Substitutions in a minibinder against a Streptomyces carboxymuconolactone decarboxylase family protein

Our target is a carboxymuconolactone decarboxylase family protein from Streptomyces.

Target sequence: MRTVTTSGFAYGEVWPRPGLSPRDRSIATIAALVTLSCTEELRLHKLRGLANGLTKAELGEILPQLAPYVGFPLVVSTATKIADLLEPADTDAT

Starting minibinder: SPEEEEERRRIERYIPAYEKFIKTLERMLKNAVDPNSEENKRRRERLKEIKAKVDKAKENPDEATMEEMHSIFMALMELFIELMKDSQ

Backbone model:
Amino acid sequence: MRTVTTSGFAYGEVWPRPGLSPRDRSIATIAALVTLSCTEELRLHKLRGLANGLTKAELGEILPQLAPYVGFPLVVSTATKIADLLEPADTDAT
Amino acid sequence: SPEEEEERRRIERYIPAYEKFIKTLERMLKNAVDPNSEENKRRRERLKEIKAKVDKAKENPDEATMEEMHSIFMALMELFIELMKDSQ
């Protein structure tokens, strides 16, 4: 392996593989990031998931799918953080 | 029993997460594209009903059940998914 970065490995070697569609790869990646509560990476991979053919409704469906396996409070807390990223605090100026 | 105490502790963790998420859903409804549509009025009523169930579980933790917590979860997720479909 010649890359020294995980991003180089992921995007250069894993994502281009044909055996799983980019859409399905996004679902798997997002599920892992929800489980790990990696909120900052979730923002990027939600955008990538939409580019790879997921709808906003489908992205939302990942959450109830995970709750029985990773814990209901964890999923709800992650949904709160996701909603805060999409719907910033209510202000008149911005 | 140890099993009942563990379940009660588990349920107690649900409540704060639900309360925080309810506040977030209230904000999403306030900021919706058409906040006074009949659909969004019904969503606010649904959210008020969910909040009442959470408040009841908070006030009466020994009577709360995991079945109720799962029902609340699904009601919250349904609202969230609907609002995500409507958002930009």

Every structure and every statement about binding here comes from computation, and none from measurement.

1. Predicted binding to the target after F21S is reduced. In the starting binder, F21 on helix 1 lies across the target's V76, A79 and T80, whereas serine only grazes V76 and T80. The binder's T24 and M28 pick up contacts, but its K85 and S87 lose theirs. We can infer that a small polar side chain leaves this largely nonpolar patch poorly covered. The starting sequence remains our template, the design on which substitutions are made until one surpasses it.

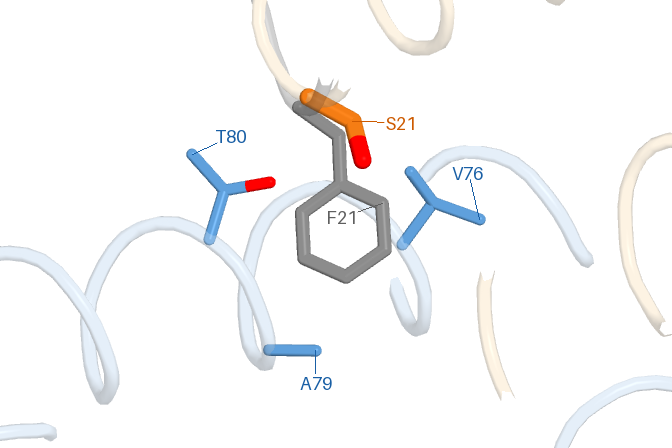
F21S beside the target's V76, A79 and T80, with the old side chain in gray, the new one in orange and target residues in blue. Dashes in these pictures mark polar contacts in a single prediction; only those that persist from model to model count as bonds in the text.

2. The model suggests that K85R leaves affinity for the target about where it was. On the binder's helix 3, lysine and arginine both rest against the target's A57. Each offers a long chain with a positive tip, so they plausibly do the same job. We keep the lysine.

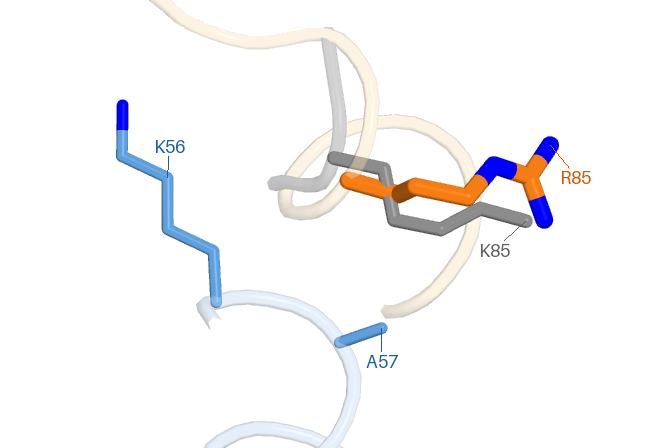
K85R, shown with the target's K56 and A57.

3. For the F21I+R27Y variant, the predicted strength of binding shrinks. Isoleucine keeps the contact with the target's V76 but gives up A79 and T80. Farther along helix 1, tyrosine cannot form the salt bridge that R27 makes with the target's D84, and it merely brushes D90. Either loss could matter, and we carry neither substitution forward.

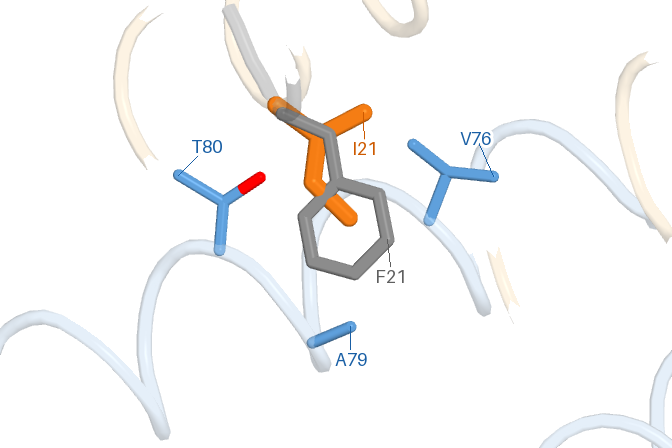
F21I, shown with the target's V76, A79 and T80.

4. As a result of A17V+F21D, a great deal of predicted affinity is lost. The variant cannot be placed reliably on the target, so we have no new contacts to read. In the template, A17 sits against the target's P73 and V76, next to the patch under F21. Burying a charged aspartate there would be costly, although the bulkier valine may contribute too. The template stands.

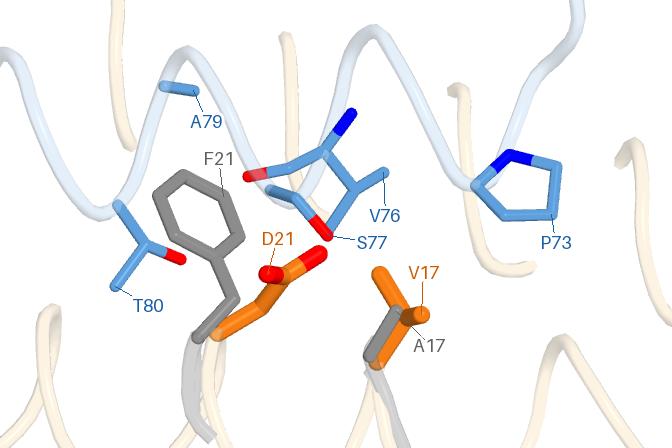
A17V+F21D laid onto the earlier design's pose, with the target's P73, V76, S77, A79 and T80.

5. Put simply, A17T+F21L is predicted to make this binder stick to the target more tightly. Threonine keeps alanine's contacts with the target's P73 and V76, and leucine keeps phenylalanine's with V76, A79 and T80. The new contacts appear elsewhere: the binder's T24 and M28 meet the target's A83, and its F80 meets I82. Perhaps leucine covers the patch while letting the helices settle more snugly, but we cannot divide the credit between the two substitutions. This design becomes the template.

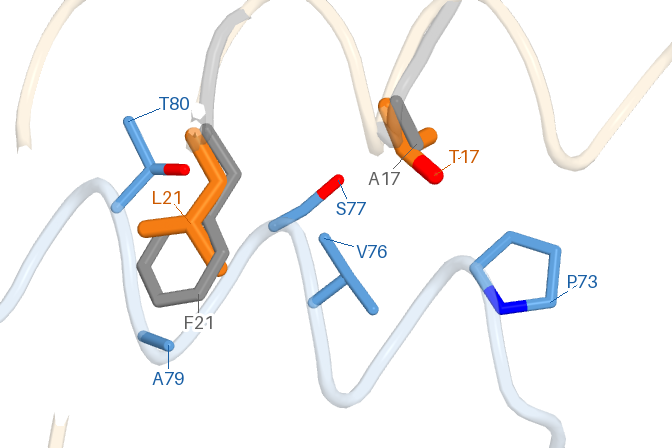
A17T+F21L, shown with the target's P73, V76, S77, A79 and T80.

6. With Y14N introduced, the computed affinity of the binder holds roughly steady. Y14, early in helix 1, touches the target's F72 and P73, while asparagine reaches only P73. The ring's contact with F72 therefore seems dispensable, at least in this setting. With nothing gained, we retain tyrosine.

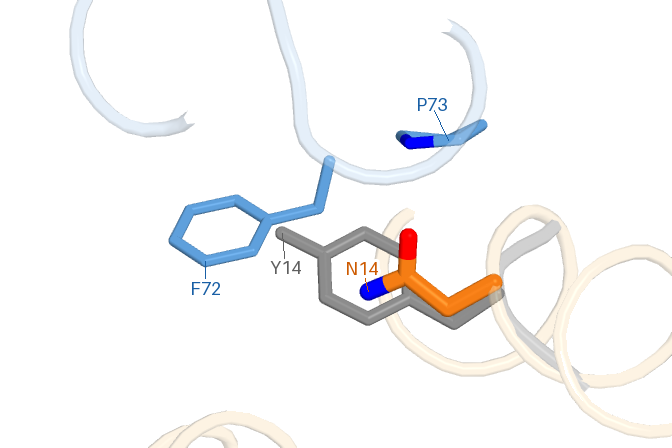
Y14N, shown with the target's F72 and P73.

7. Binding to the target after M84L is predicted to improve. Methionine on the binder's helix 3 lies against the target's I82 and L86. Leucine makes only glancing contact with those residues and with K46, K56 and G60, so the contacts do not readily explain the gain. Leucine is less flexible than methionine and suits a helix well, which might help. M84L joins A17T and F21L in the template.

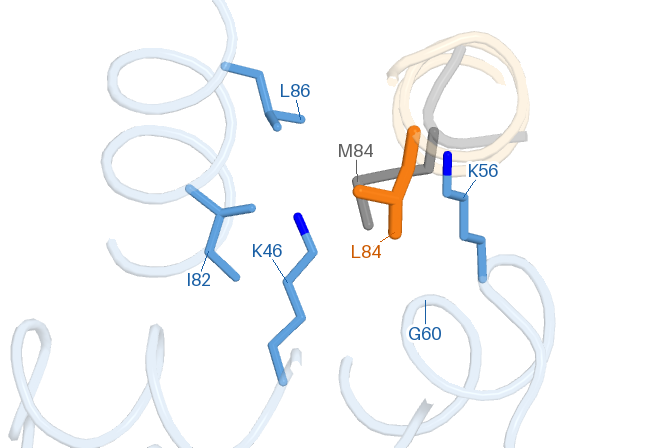
M84L, shown with the target's K46, K56, G60, I82 and L86.

8. The model suggests that M77F leaves affinity lower than before. In the template, M77 on helix 3 touches the target's P64. Phenylalanine extends to L63, V75, V76 and A79 as well, and the binder's L84 settles against the target's L86. Over on helix 1, however, T24 loses its contact with the target's A83 and its hydrogen bond to D84. The rigid ring may be wedging that helix away, a reminder that touching more residues need not mean fitting better. Methionine stays.

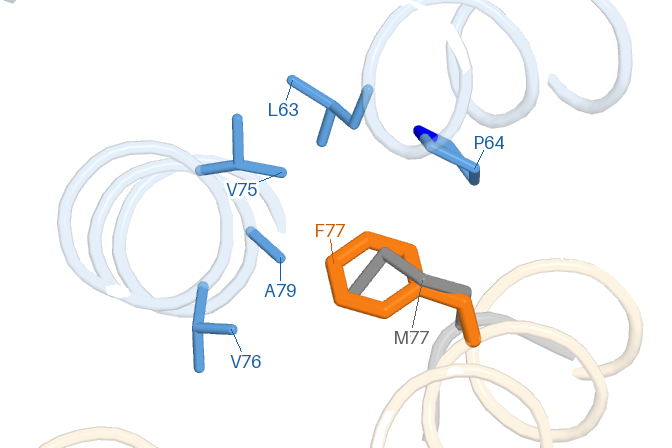
M77F, shown with the target's L63, P64, V75, V76 and A79.

9. For the F73Y+Q88D variant, the predicted strength of binding shrinks sharply. F73 on helix 3 nestles among the target's P64, A67, F72, V75 and V76. Tyrosine keeps those contacts and adds a hydrogen bond to the backbone of L63, while D88, at the binder's tail, forms a salt bridge with the target's K56. Although the binder's I81 also reaches P64, its M77 loses that contact, and its N31 and S87 lose their hydrogen bonds to the target. The new polar bonds apparently fail to pay for the rearrangement, and we keep the template.

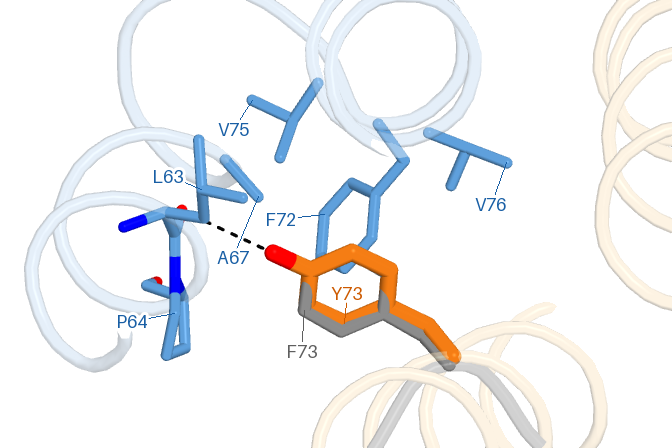
F73Y, shown with the target's L63, P64, A67, F72, V75 and V76.

10. As a result of F73Y alone, much of the predicted affinity is lost. This time the calculation finds no dependable arrangement for the complex. The only addition is a hydroxyl, and the likely trouble is that this snug, nonpolar site accommodates its bulk and polarity poorly. This substitution is enough to account for the drop in design 9, so phenylalanine stays.

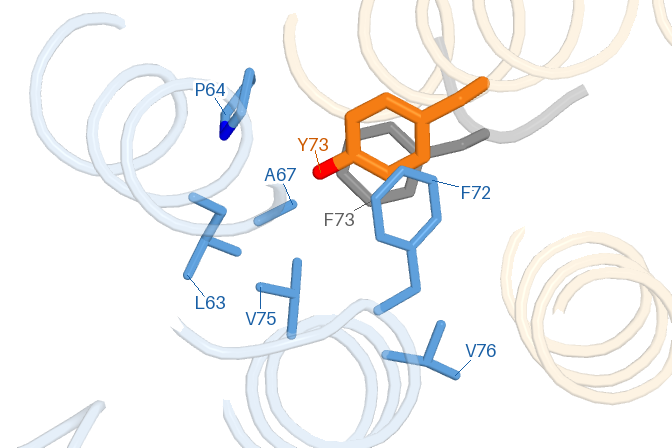
F73Y as a single substitution, with the target's L63, P64, A67, F72, V75 and V76.

11. Put simply, Q88D should, by the model, make this binder stick about as tightly as before. Glutamine in the terminal loop only skims the target's K56, whereas aspartate forms a salt bridge with it. An ion pair on an exposed, probably mobile tail competes with water and may be worth little. We leave Q88 in place.

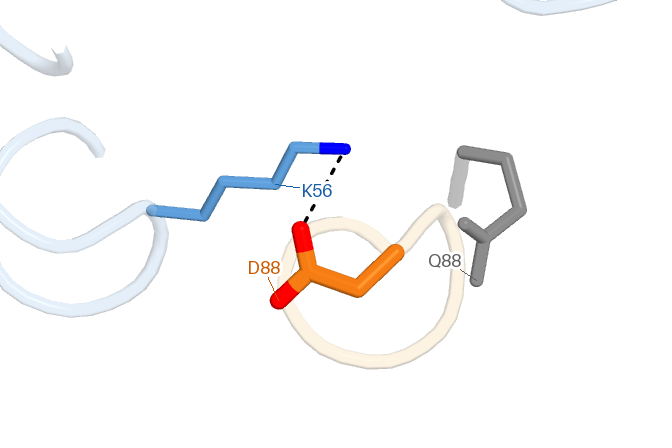
Q88D, shown with the target's K56.

12. With D62E introduced, predicted affinity stays about level. This position lies in a binder loop, and neither aspartate nor glutamate makes lasting contact with the target. Lengthening the side chain while keeping its charge gives the interface little to respond to, and the template is unchanged.

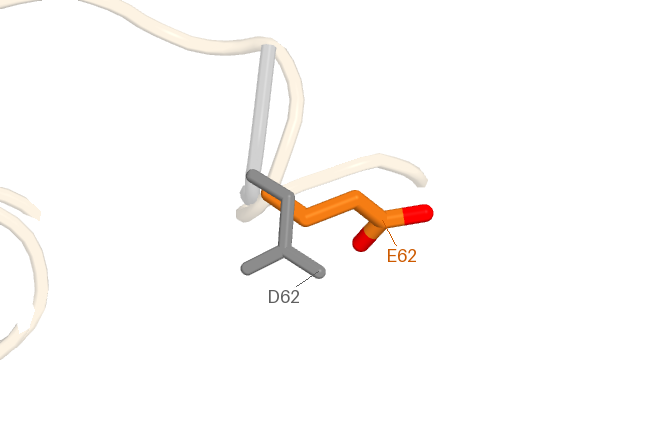
D62E, with no target residue near enough to be drawn.

13. Predicted binding after L25I+F73Y is greatly reduced. L25 on helix 1 has no consistent contact with the target, while F73 occupies the nonpolar site around the target's F72 and V75. The variant's position on the target is too uncertain to interpret. Since F73Y does comparable damage alone, we learn little about L25I, and we adopt neither.

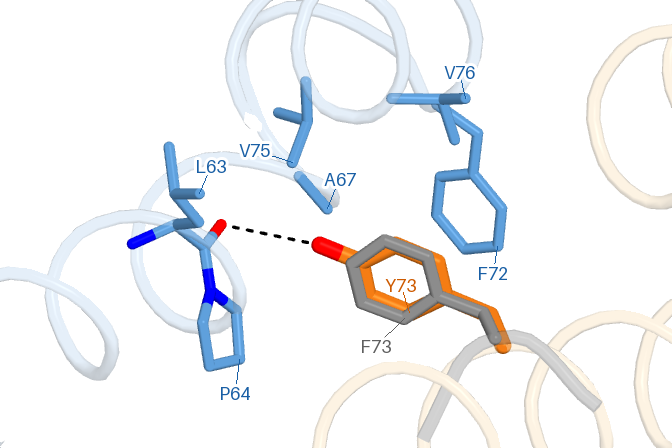
F73Y from the L25I+F73Y design, with the target's L63, P64, A67, F72, V75 and V76.

14. The model suggests that Y14I+L21I leaves affinity far lower than before. I14 still touches the target's F72 and P73, and I21 still touches V76, A79 and T80. The one visible loss is the hydrogen bond from the binder's N31 to the target's E87, which hardly explains so large a drop. Isoleucine branches close to the backbone and may sit differently in helix 1. The tolerance of Y14N makes position 21 the likelier culprit, but neither substitution is isolated here. We keep Y14 and L21.

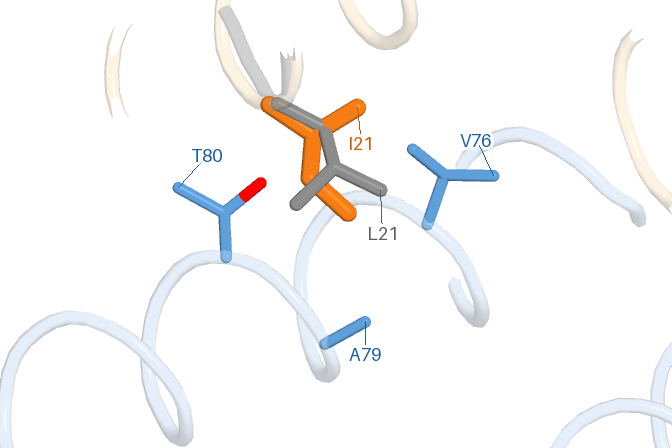
L21I, shown with the target's V76, A79 and T80.

15. For the I81V+Q88D variant, the computed strength of binding shrinks a great deal. I81 on helix 3 spans the target's G60 and E61, but the shorter valine reaches only G60. D88 again pairs with the target's K56, while the binder's N31 loses its hydrogen bond to E87. Because Q88D alone changes little, suspicion falls on I81V. Glycine has no side chain, so the binder probably needs isoleucine's extra reach to fill the space there. The template stands.

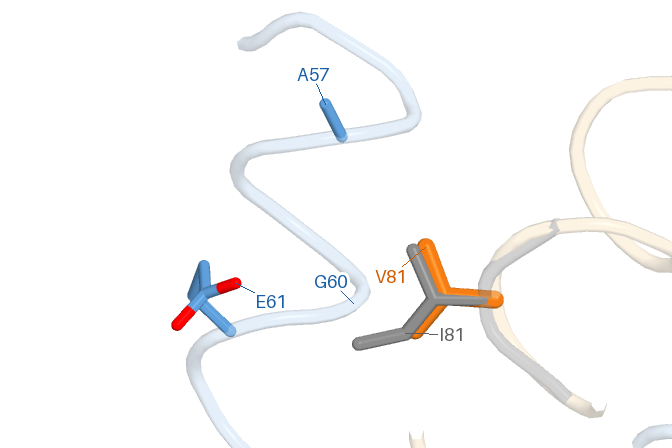
I81V, shown with the target's A57, G60 and E61.

16. As a result of F73Y+M77F, predicted affinity is lost by a wide margin. Y73 keeps the target's P64, A67 and F72 but loses V75 and V76, while F77 touches L63, P64 and V75. On helix 1, L21 loses the target's T80, and T24 loses both A83 and D84. Each substitution is unfavorable alone, and together these larger side chains, a helical turn apart, appear to crowd the interface. We take neither.

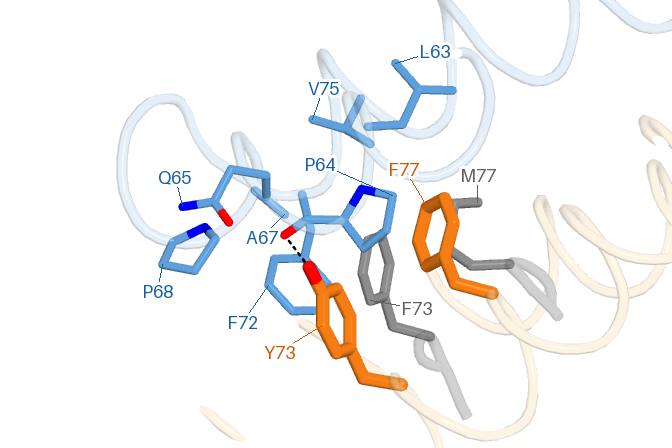
F73Y+M77F, shown with the target's L63, P64, A67, F72 and V75 among the surrounding residues.

17. Put simply, N31K+I81V is expected to make this binder stick much less tightly. Lysine on helix 1 replaces asparagine's hydrogen bond to the target's E87 with a salt bridge, and valine again keeps G60 but loses E61. We now have a large drop with I81V beside two different partners. That strengthens the case for isoleucine, although the effect of N31K itself remains unknown. The template keeps N31 and I81.

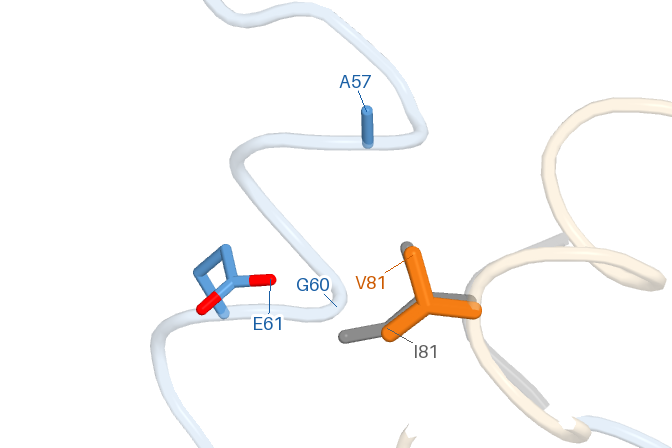
I81V from the N31K+I81V design, with the target's A57, G60 and E61.

18. With L21T+M28E introduced, the modelled affinity falls steeply. No trustworthy bound structure emerges, so we reason from the template, where L21 covers the target's V76, A79 and T80, and M28 lies against A83 and E87. Threonine offers less nonpolar surface, and glutamate would bring a negative charge close to the target's E87. Either could be responsible, and both are set aside.

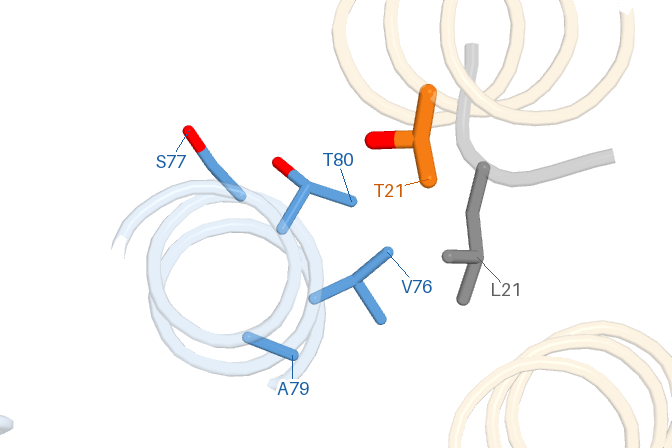
L21T, shown with the target's V76, S77, A79 and T80.

19. Predicted binding after K85R, now made on the updated template, is essentially unchanged. Arginine rests against the target's A57 just as lysine does, echoing design 2. The two appear interchangeable in both backgrounds, and lysine remains.

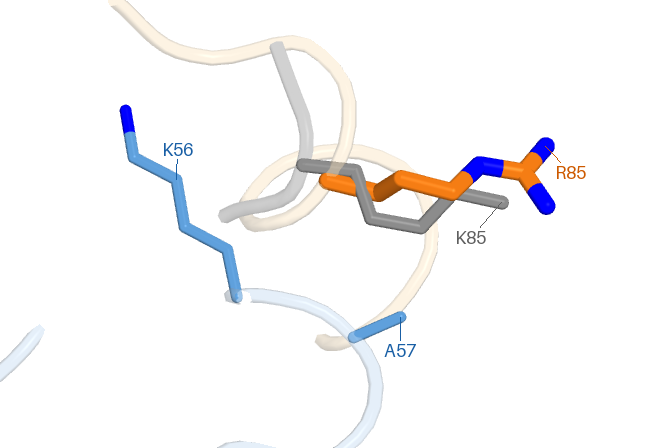
K85R on the updated template, with the target's K56 and A57.

The best design overall is therefore design 7, which carries A17T+F21L+M84L. It is predicted to bind far better than the starting sequence, and its interface is modelled with confidence.

Final sequence: SPEEEEERRRIERYIPTYEKLIKTLERMLKNAVDPNSEENKRRRERLKEIKAKVDKAKENPDEATMEEMHSIFMALMELFIELLKDSQ

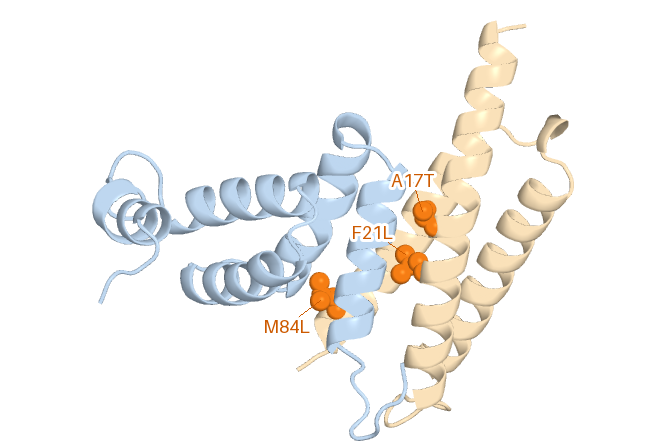
The whole final complex, with the target in pale blue, the binder in pale orange and the side chains that differ from the start as orange spheres.

So what does this target want? The predictions favor closely fitted nonpolar side chains on binder helices 1 and 3. On helix 3, they favor phenylalanine at 73, among the target's P64, A67, F72, V75 and V76; flexible methionine at 77, against P64; isoleucine at 81, over G60 and E61; and leucine at 84. On helix 1, they favor leucine at 21, across the target's V76, A79 and T80, together with threonine at 17, beside P73 and V76.

The binder's F80 and M28 extend that surface toward the target's A83, and its T24, R27 and N31 make polar bonds to the target's D84 and E87, although none of these binder positions is varied alone. There appears to be more freedom at 14, 62, 85 and 88, where the single substitutions change little.

The predictions argue against tyrosine at 73 and phenylalanine at 77, and against serine at 21. From paired substitutions, they also caution against valine at 81 and against aspartate, threonine or isoleucine at 21. Added salt bridges at the edge bring no predicted gain in these designs, so the fit of the nonpolar center is the thing to protect first.